# Designing a minibinder against the molybdopterin synthase subunit MoaE

The binder covers a patch of MoaE from Methanothrix where two helical stretches meet several strands and their connecting loops. Exposed aromatic side chains lie among acidic and basic ones on this surface. All structures and binding effects described here are computed predictions, not experimental measurements.

Target sequence: MISDSEIDLEEILGRSINPDYGAVVAFIGVVRADPGVLGMEVEAYDEAALEELKRIKEEAIARFGLSFVDVVHRKGRLLLGEVIVAVVCASSHRKEAFQACEYVIDELKRRVPMWKKELTEEGGRWVKGDA

Starting design, 92 residues: QAEIRFRKRQRRVGDRLEVIVWVRESPTEAFNAMATADLATGEAEAESNRPDVDASPLKALVRAMAEEDGEEGEIVLRVGPSTLEALLRALQ

Backbone model:
């Protein structure tokens, strides 16, 4: 999911808690307070990004045997310390949940058409960037 | 002569045109880029998810798109052999 609103971590993590799922691993990316940075702007090609996210989640399920996977990524203007992305994976065993979480994060960064601009007094450029 | 078909989303922010392009190369590979043009000066910038790929063709493309009204669509890029070889190598 790509969201204009603040990410609700309690809601996202709550959906991953189920007696049928198992171990839960989550990655939370936040806007860093690097020197000179006032915030961040995120732009996405929404339809293409959602198609790519769906493929990445399906791949993670197939490769690692996940019971649950969810990805919520922010777009628009973000303040320092706001959550940019949450990736949550659940599997019967912790090893697979960790591996899947890393896979989803890496593929999201590479394949999903999302672009970030750090906001400074002098403006900024669009970069692929990490959360 | 070869063609590369990109899907695109563009939007105008004041005097700037912002274009995101995307193309799937394989089941697990996709190219995407952000290109911008300053409509007042004609200055353009482009960057892709593969920094080793020459993004110069995208600069020319975004300048040409300043004449279009559509926000989403498909773009066909016709490229010379050396530019195409570099792009395809990066997409592999």

Each trial makes one or more substitutions in the binder and is compared with the working design, the best one so far.

## Trial 1: R5->Y/V21->I

R5->Y/V21->I sends predicted binding sharply downward. Binder positions 5 and 21, on strands 1 and 2, have no steady target contact beforehand, and the variant cannot be placed reliably on MoaE. The contacts do not explain the loss, and the starting design stays.

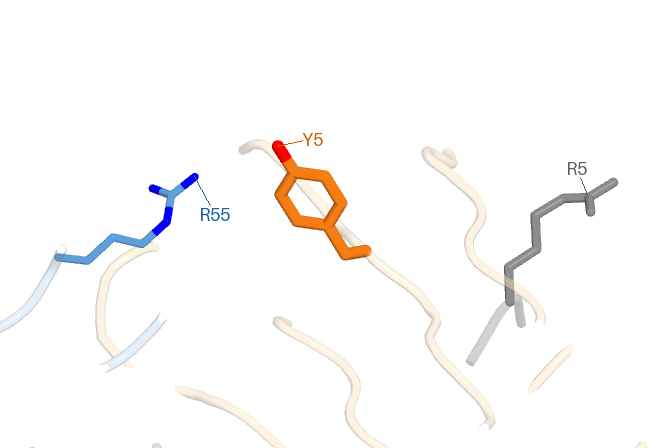
R5->Y near target R55, with the variant laid onto the earlier pose: old side chain gray, new one orange, target residues blue. In every panel, a dashed line is a polar contact in that particular model; the text follows the consensus of the predictions, so the two can differ.

## Trial 2: W22->L/E29->D/S48->A/N49->L

The predicted interaction between the target and the W22->L/E29->D/S48->A/N49->L variant suffers badly, with no dependable binding mode. In the working design, binder W22 rests against target A48, E52 and P113. Binder E29 forms a salt bridge with target R110, binder N49 hydrogen-bonds to that arginine's backbone, and binder S48 grazes target W115. A smaller hydrophobe, a shorter acid and a lost amide are all plausible costs. None is kept.

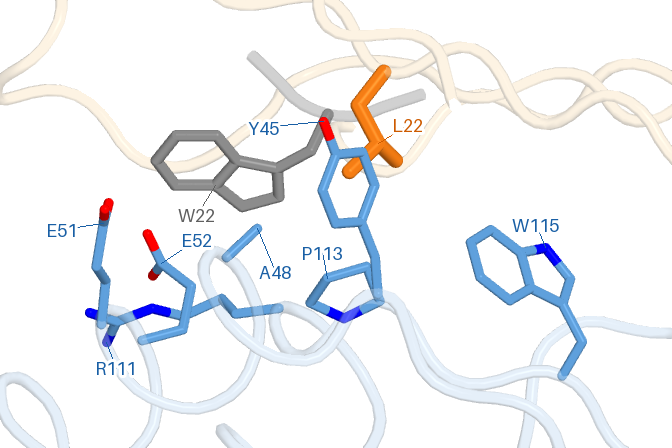
W22->L among target Y45, A48, E51, E52, R111, P113 and W115.

## Trial 3: R9->H/I20->L

Variant R9->H/I20->L behaves as a compromised binder in the prediction and is set aside. On binder strand 1, R9 pairs with target E43 and lies against target Y45; the shorter, mostly neutral histidine only brushes E43. On strand 2, L20 keeps the isoleucine's contacts with target E43 and W115, trading side-chain contact with A44 and Y45 for W126 and a backbone hydrogen bond to Y45. The pose shifts, and binder E18 gains a salt bridge to target K117 while binder R7 loses one to target E51.

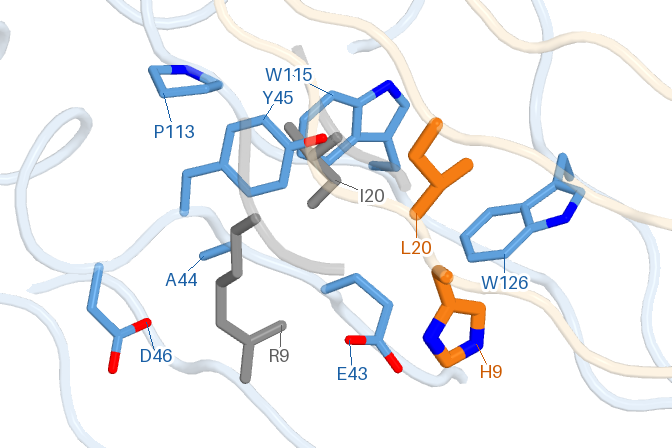
I20->L and R9->H beside target E43, Y45, W115 and W126.

## Trial 4: R9->S/P27->V/A33->P/E47->R

R9->S/P27->V/A33->P/E47->R strongly disfavors predicted binding, and no trustworthy complex emerges. Serine cannot replace the salt bridge from binder R9 to target E43, and arginine reverses the charge that pairs binder E47 with target R125. Binder P27 and A33 make only marginal contacts, but proline at 33 removes a backbone NH and may distort strand 3. The cause cannot be isolated, and the working design stands.

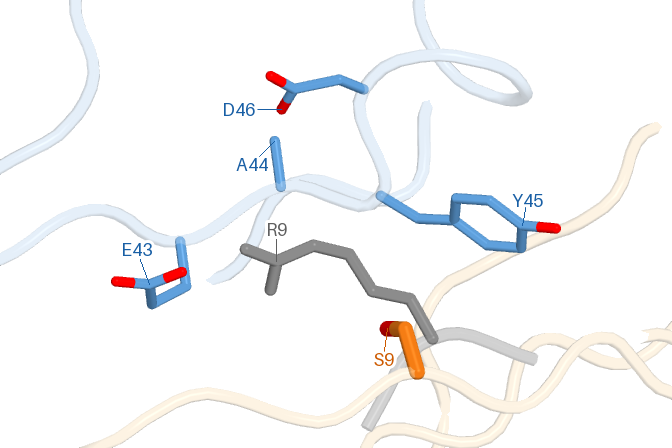
R9->S near target E43, A44, Y45 and D46, with the variant laid onto the earlier pose.

## Trial 5: R9->Y/W22->L/M34->F/T36->M

For R9->Y/W22->L/M34->F/T36->M, predicted affinity is much lower than for the working design, and the placement is uncertain. Binder position 9 again loses its charge, and 22 its large ring. On binder strand 3, a rigid phenylalanine replaces the flexible M34 against target W115 and W126, while a longer chain replaces T36 at the edge of W126. Any of these could contribute, and all are dropped.

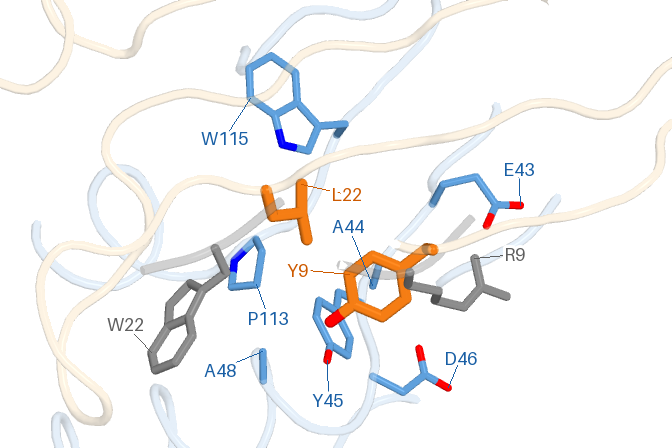
R9->Y and W22->L near target E43, Y45, A48, P113 and W115, with the variant laid onto the earlier pose.

## Trial 6: R9->H

R9->H may render the binder far less potent, as the prediction yields no reliable complex. This isolates binder position 9, where histidine, serine and tyrosine all lack arginine's combination of reach and positive charge toward target E43. The milder loss in trial 3 suggests that I20->L partly compensates there. R9 stays.

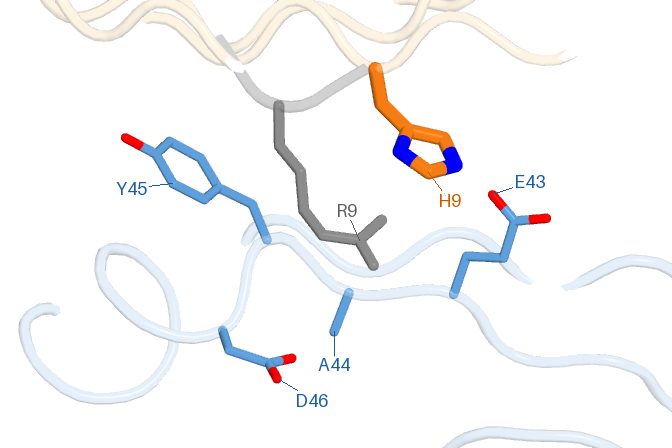
R9->H beside target E43, A44, Y45 and D46.

## Trial 7: R5->Y/I20->L/A33->G/A55->V

R5->Y/I20->L/A33->G/A55->V moves predicted binding upward. Binder Y5 lies against target Y45 and W115, giving these rings an aromatic partner where R5 had no steady contact. Binder L20 leaves target A44 and Y45 and settles against E43, W115 and W126. Binder G33 makes a backbone hydrogen bond to target W115, perhaps because losing the methyl allows a closer approach. V55, in binder helix 1, stays off the interface.

The pose shifts: binder R7 switches its salt bridge from target E51 to E43, and binder E18 pairs with target K117. No substitution can be credited alone, and all four enter the working design.

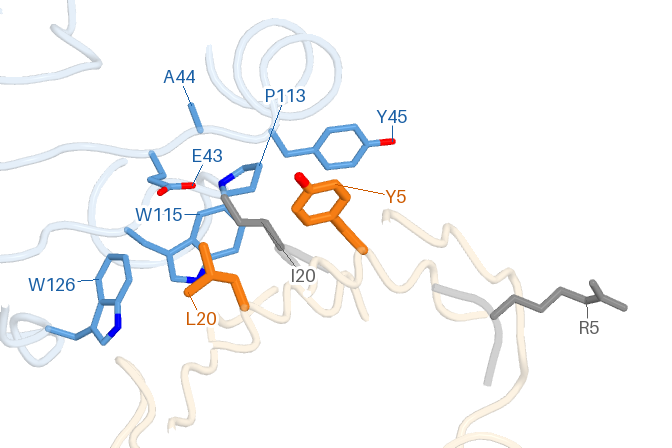
I20->L and R5->Y against target E43, Y45, W115 and W126.

## Trial 8: R7->Y/L20->A/V21->S/N49->H

The modelled interaction with the R7->Y/L20->A/V21->S/N49->H variant deteriorates severely, leaving no credible pose. Tyrosine cannot keep the salt bridge from binder R7 to target E43, and alanine is probably too small to replace binder L20 against target W115 and W126. Binder V21 has only slight contact with W115, while binder N49 now hydrogen-bonds to the target K109 backbone. The loss cannot be apportioned, and nothing carries forward.

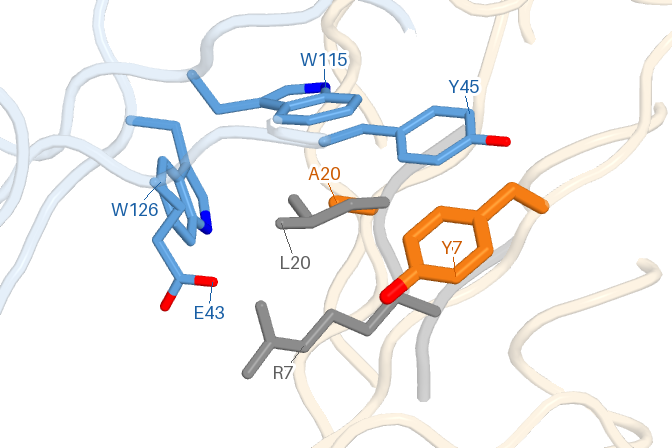
R7->Y and L20->A near target E43, Y45, W115 and W126, with the variant laid onto the earlier pose.

## Trial 9: A37->V

Variant A37->V behaves as an improved binder in the prediction and becomes the working design. Neither side chain at this position on binder strand 3 contacts the target steadily. Elsewhere, binder E3 gains a hydrogen bond to target Y45 and binder R7 one to the target A44 backbone, although binder R50 nears the like-charged target R110. Valine suits strands, so it may help indirectly by steadying the binder's sheet.

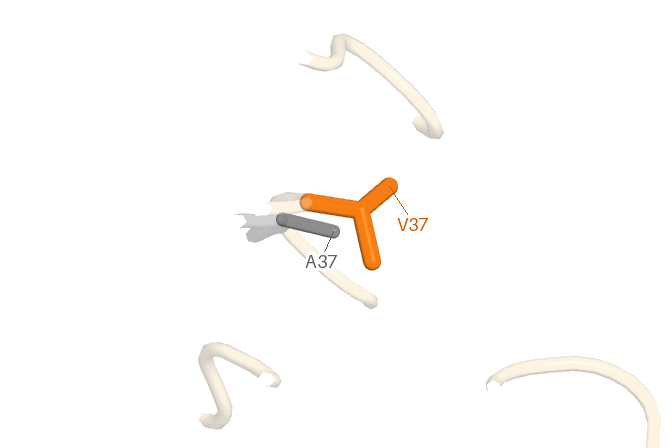
A37->V, with no target residue close enough to be drawn.

## Trial 10: V21->W

V21->W, on binder strand 2, disfavors predicted binding. The tryptophan only skims target W115, as the valine does, so its bulk adds little direct contact. Binder E3, R24 and N49 gain contacts with target Y45, E51 and G129, respectively, which leaves the decline unexplained. V21 remains.

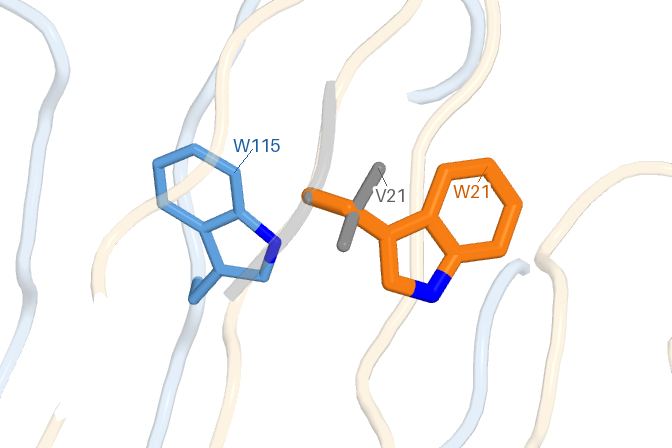
V21->W next to target W115.

## Trial 11: E29->Q/S48->G

For E29->Q/S48->G, predicted affinity is lower, and the variant is dropped. Binder E29, on strand 3, forms a salt bridge with target R110, whereas the similarly sized but neutral glutamine finds no steady partner. Binder position 48 exchanges a faint contact with target K128 for one with G129, and binder N32 stops resting against target W115. The missing charge is a likely cause, though glycine may also loosen strand 4.

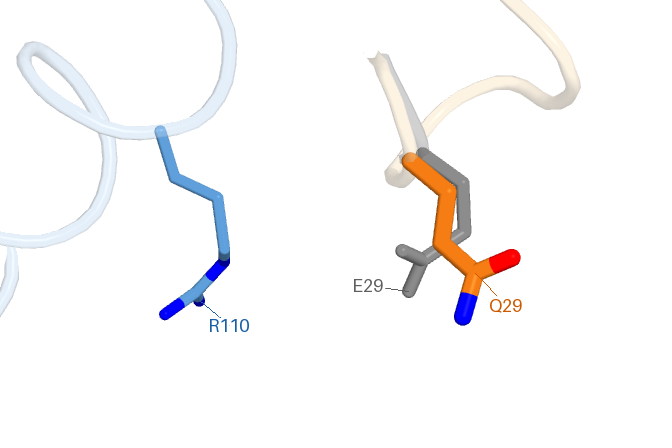
E29->Q near target R110.

## Trial 12: E3->M/R7->Y/E47->Y/R78->F

E3->M/R7->Y/E47->Y/R78->F is predicted to make the binder less potent. Binder M3 loses the glutamate's hydrogen bond to target Y45. Binder Y7 gives up the arginine's bonds to target E43 and A44 and lies against Y45 and W115, while binder Y5 loses contact with W115. Binder Y47 meets target K128 as the glutamate does, and position 78 stays out of contact. The new aromatic contacts apparently fail to repay the lost polar ones, so the working design stands.

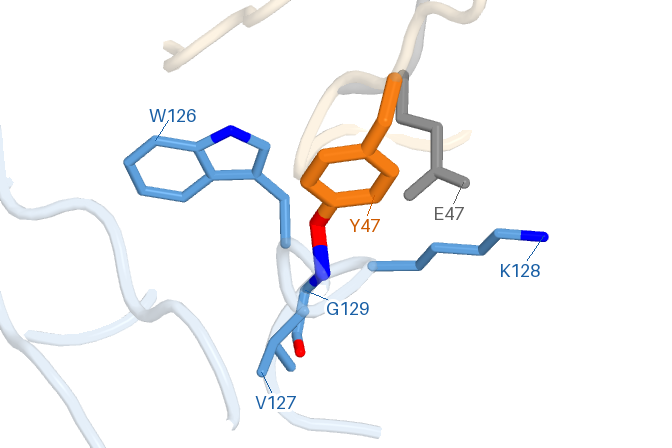
E47->Y beside target W126, V127, K128 and G129.

## Trial 13: Y5->W/R7->F

With Y5->W/R7->F, the direction of predicted binding is downward. Binder F7 takes up contact with target Y45 and W115 in place of the arginine's bonds to E43 and A44. Binder W5 only grazes target Y45 and E51, and binder E3 loses its hydrogen bond to Y45. As in trial 12, a ring at position 7 seems to compete with position 5 for the same surface. Y5 and R7 stay.

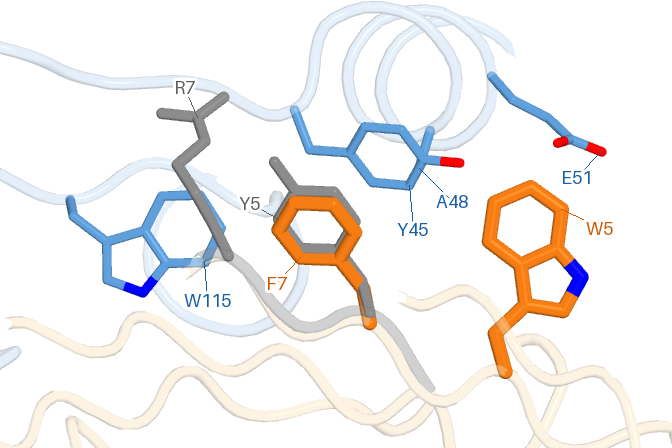
R7->F and Y5->W near target Y45, A48, E51 and W115, with the old binder laid onto the new pose.

## Trial 14: W22->L

The predicted interaction with the W22->L variant suffers greatly, and no reliable pose remains. In the working design, binder W22 nestles among target Y45, A48, E52, P113 and W115 and hydrogen-bonds to the R111 backbone. Leucine has neither the broad ring nor its NH donor. This isolated result suggests that the same substitution contributes to the losses in trials 2 and 5. W22 is retained.

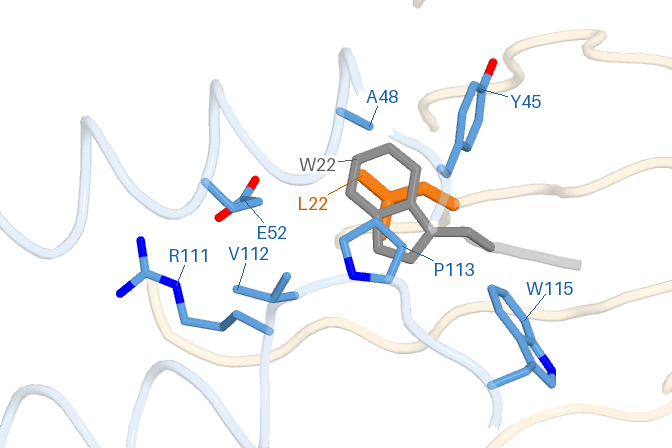
W22->L among target Y45, A48, E52, R111, V112, P113 and W115.

## Trial 15: R11->D/E18->L/A30->Q/N32->L

Variant R11->D/E18->L/A30->Q/N32->L is modelled as a severely compromised binder with no settled placement. Aspartate could relieve the repulsion between binder R11 and target K117, but leucine removes the salt bridge from binder E18 to that lysine. Glutamine may crowd the spot where binder A30 meets target R111, and leucine lacks the amide with which binder N32 bonds to the target V112 and M114 backbone. The effects cannot be separated, and none is adopted.

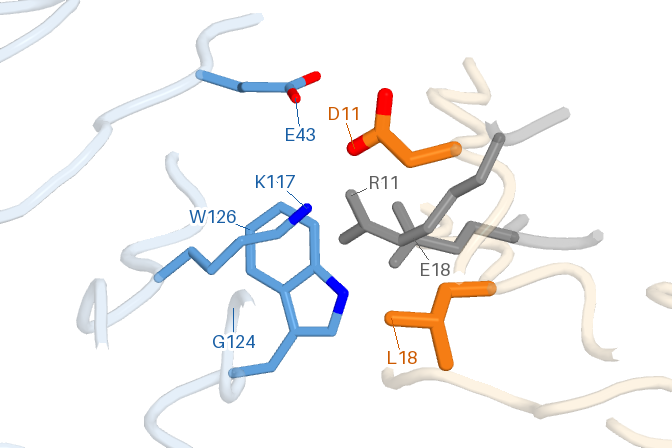
E18->L and R11->D near target E43, K117, G124 and W126, with the variant laid onto the earlier pose.

## Trial 16: F6->M/V21->I

F6->M/V21->I favors predicted binding, and both substitutions join the working design. Binder position 6, on strand 1, has no steady target contact before or after. Binder I21 makes a backbone hydrogen bond to target W115, which V21 only brushes, and binder R78 gains a hydrogen bond to target Y45. Since neither new side chain makes these bonds, the pair may work by adjusting how the sheet sits. V21->I and R5->Y both belong to the large loss in trial 1, so their effect appears to depend on the surrounding sequence.

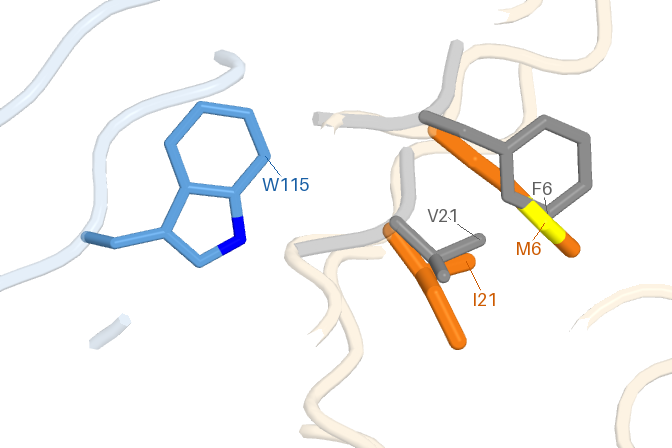
V21->I and F6->M, with target W115.

## Trial 17: Y5->M/R24->Q/N32->M/N49->E

For Y5->M/R24->Q/N32->M/N49->E, predicted affinity is far lower, and the complex cannot be modelled with confidence. The binder loses the Y5 ring against target Y45 and W115, and the R24 charge that pairs with target E51 and E52. Neither methionine nor glutamate offers the amide donor that binder N32 and N49 present to the backbone of target V112 and K109, respectively. No single culprit can be identified, and the working design is unchanged.

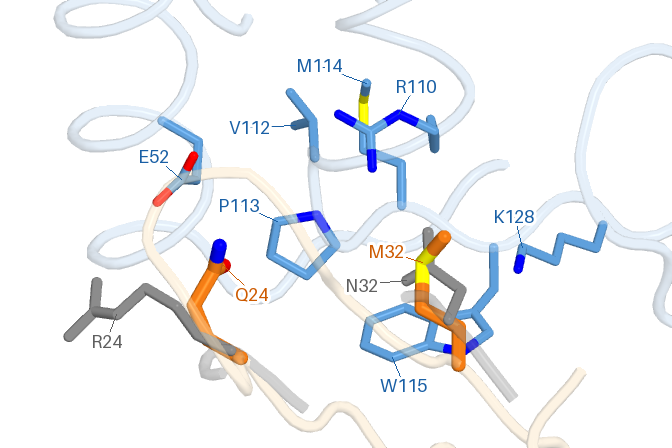
N32->M and R24->Q near target E52, R110, V112, P113, M114 and W115.

## Trial 18: F31->L/R78->Y

F31->L/R78->Y is expected to leave the binder much less potent and is not kept. On binder strand 3, L31 loses the phenylalanine's slight contact with target R110. On strand 5, Y78 merely brushes target Y45, to which R78 hydrogen-bonds. Binder I21 also loses its backbone bond to target W115. These changes seem modest for so large a drop; F31 may also support the binder's fold.

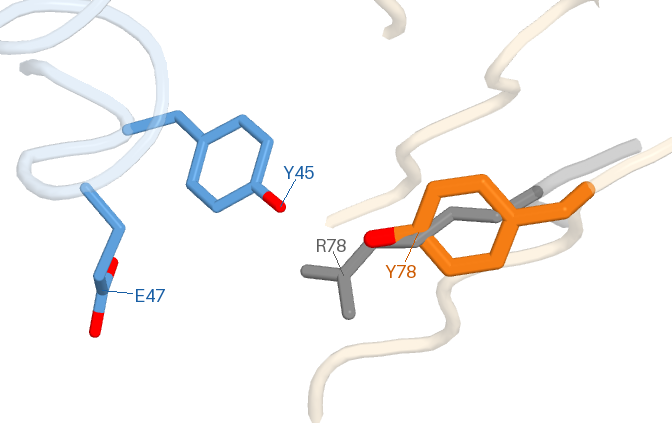
R78->Y beside target Y45 and E47.

## The final design

The best design overall comes from trial 16 and carries R5->Y/F6->M/I20->L/V21->I/A33->G/A37->V/A55->V. Its predicted binding is far better than that of the starting design, and its interface is modelled with confidence.

Final sequence: QAEIYMRKRQRRVGDRLEVLIWVRESPTEAFNGMATVDLATGEAEAESNRPDVDVSPLKALVRAMAEEDGEEGEIVLRVGPSTLEALLRALQ

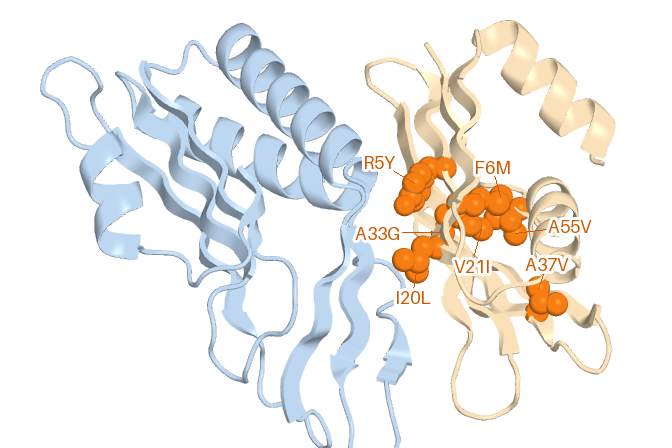
The whole final complex, with the target pale blue, the binder pale orange and side chains that differ from the start as orange spheres.

## What this target wants from a binder

The predictions favor a sheet that covers target Y45, P113, W115 and W126 with well-fitted aromatic and aliphatic side chains. Binder W22 has the clearest support, joined by Y5, L20 and M34. The backbone of binder I21 and G33 hydrogen-bonds to target W115, and the strand-forming V37 appears to help from outside the interface.

Around this center, the predictions favor complementary charges: binder R7 and R9 for target E43, binder R24 for target E51 and E52, and binder E18, E29 and E47 for target K117, R110 and K128, respectively. The amides of binder N32 and N49 meet the target backbone, while binder E3 and R78 hydrogen-bond to target Y45. Of these polar positions, only R9 is tested alone, in the starting design.

The predictions disfavor leucine at binder position 22, histidine at 9 and tryptophan at 21. Evidence from combined substitutions also argues against rings at position 7 and against giving up paired charges or backbone-binding amides.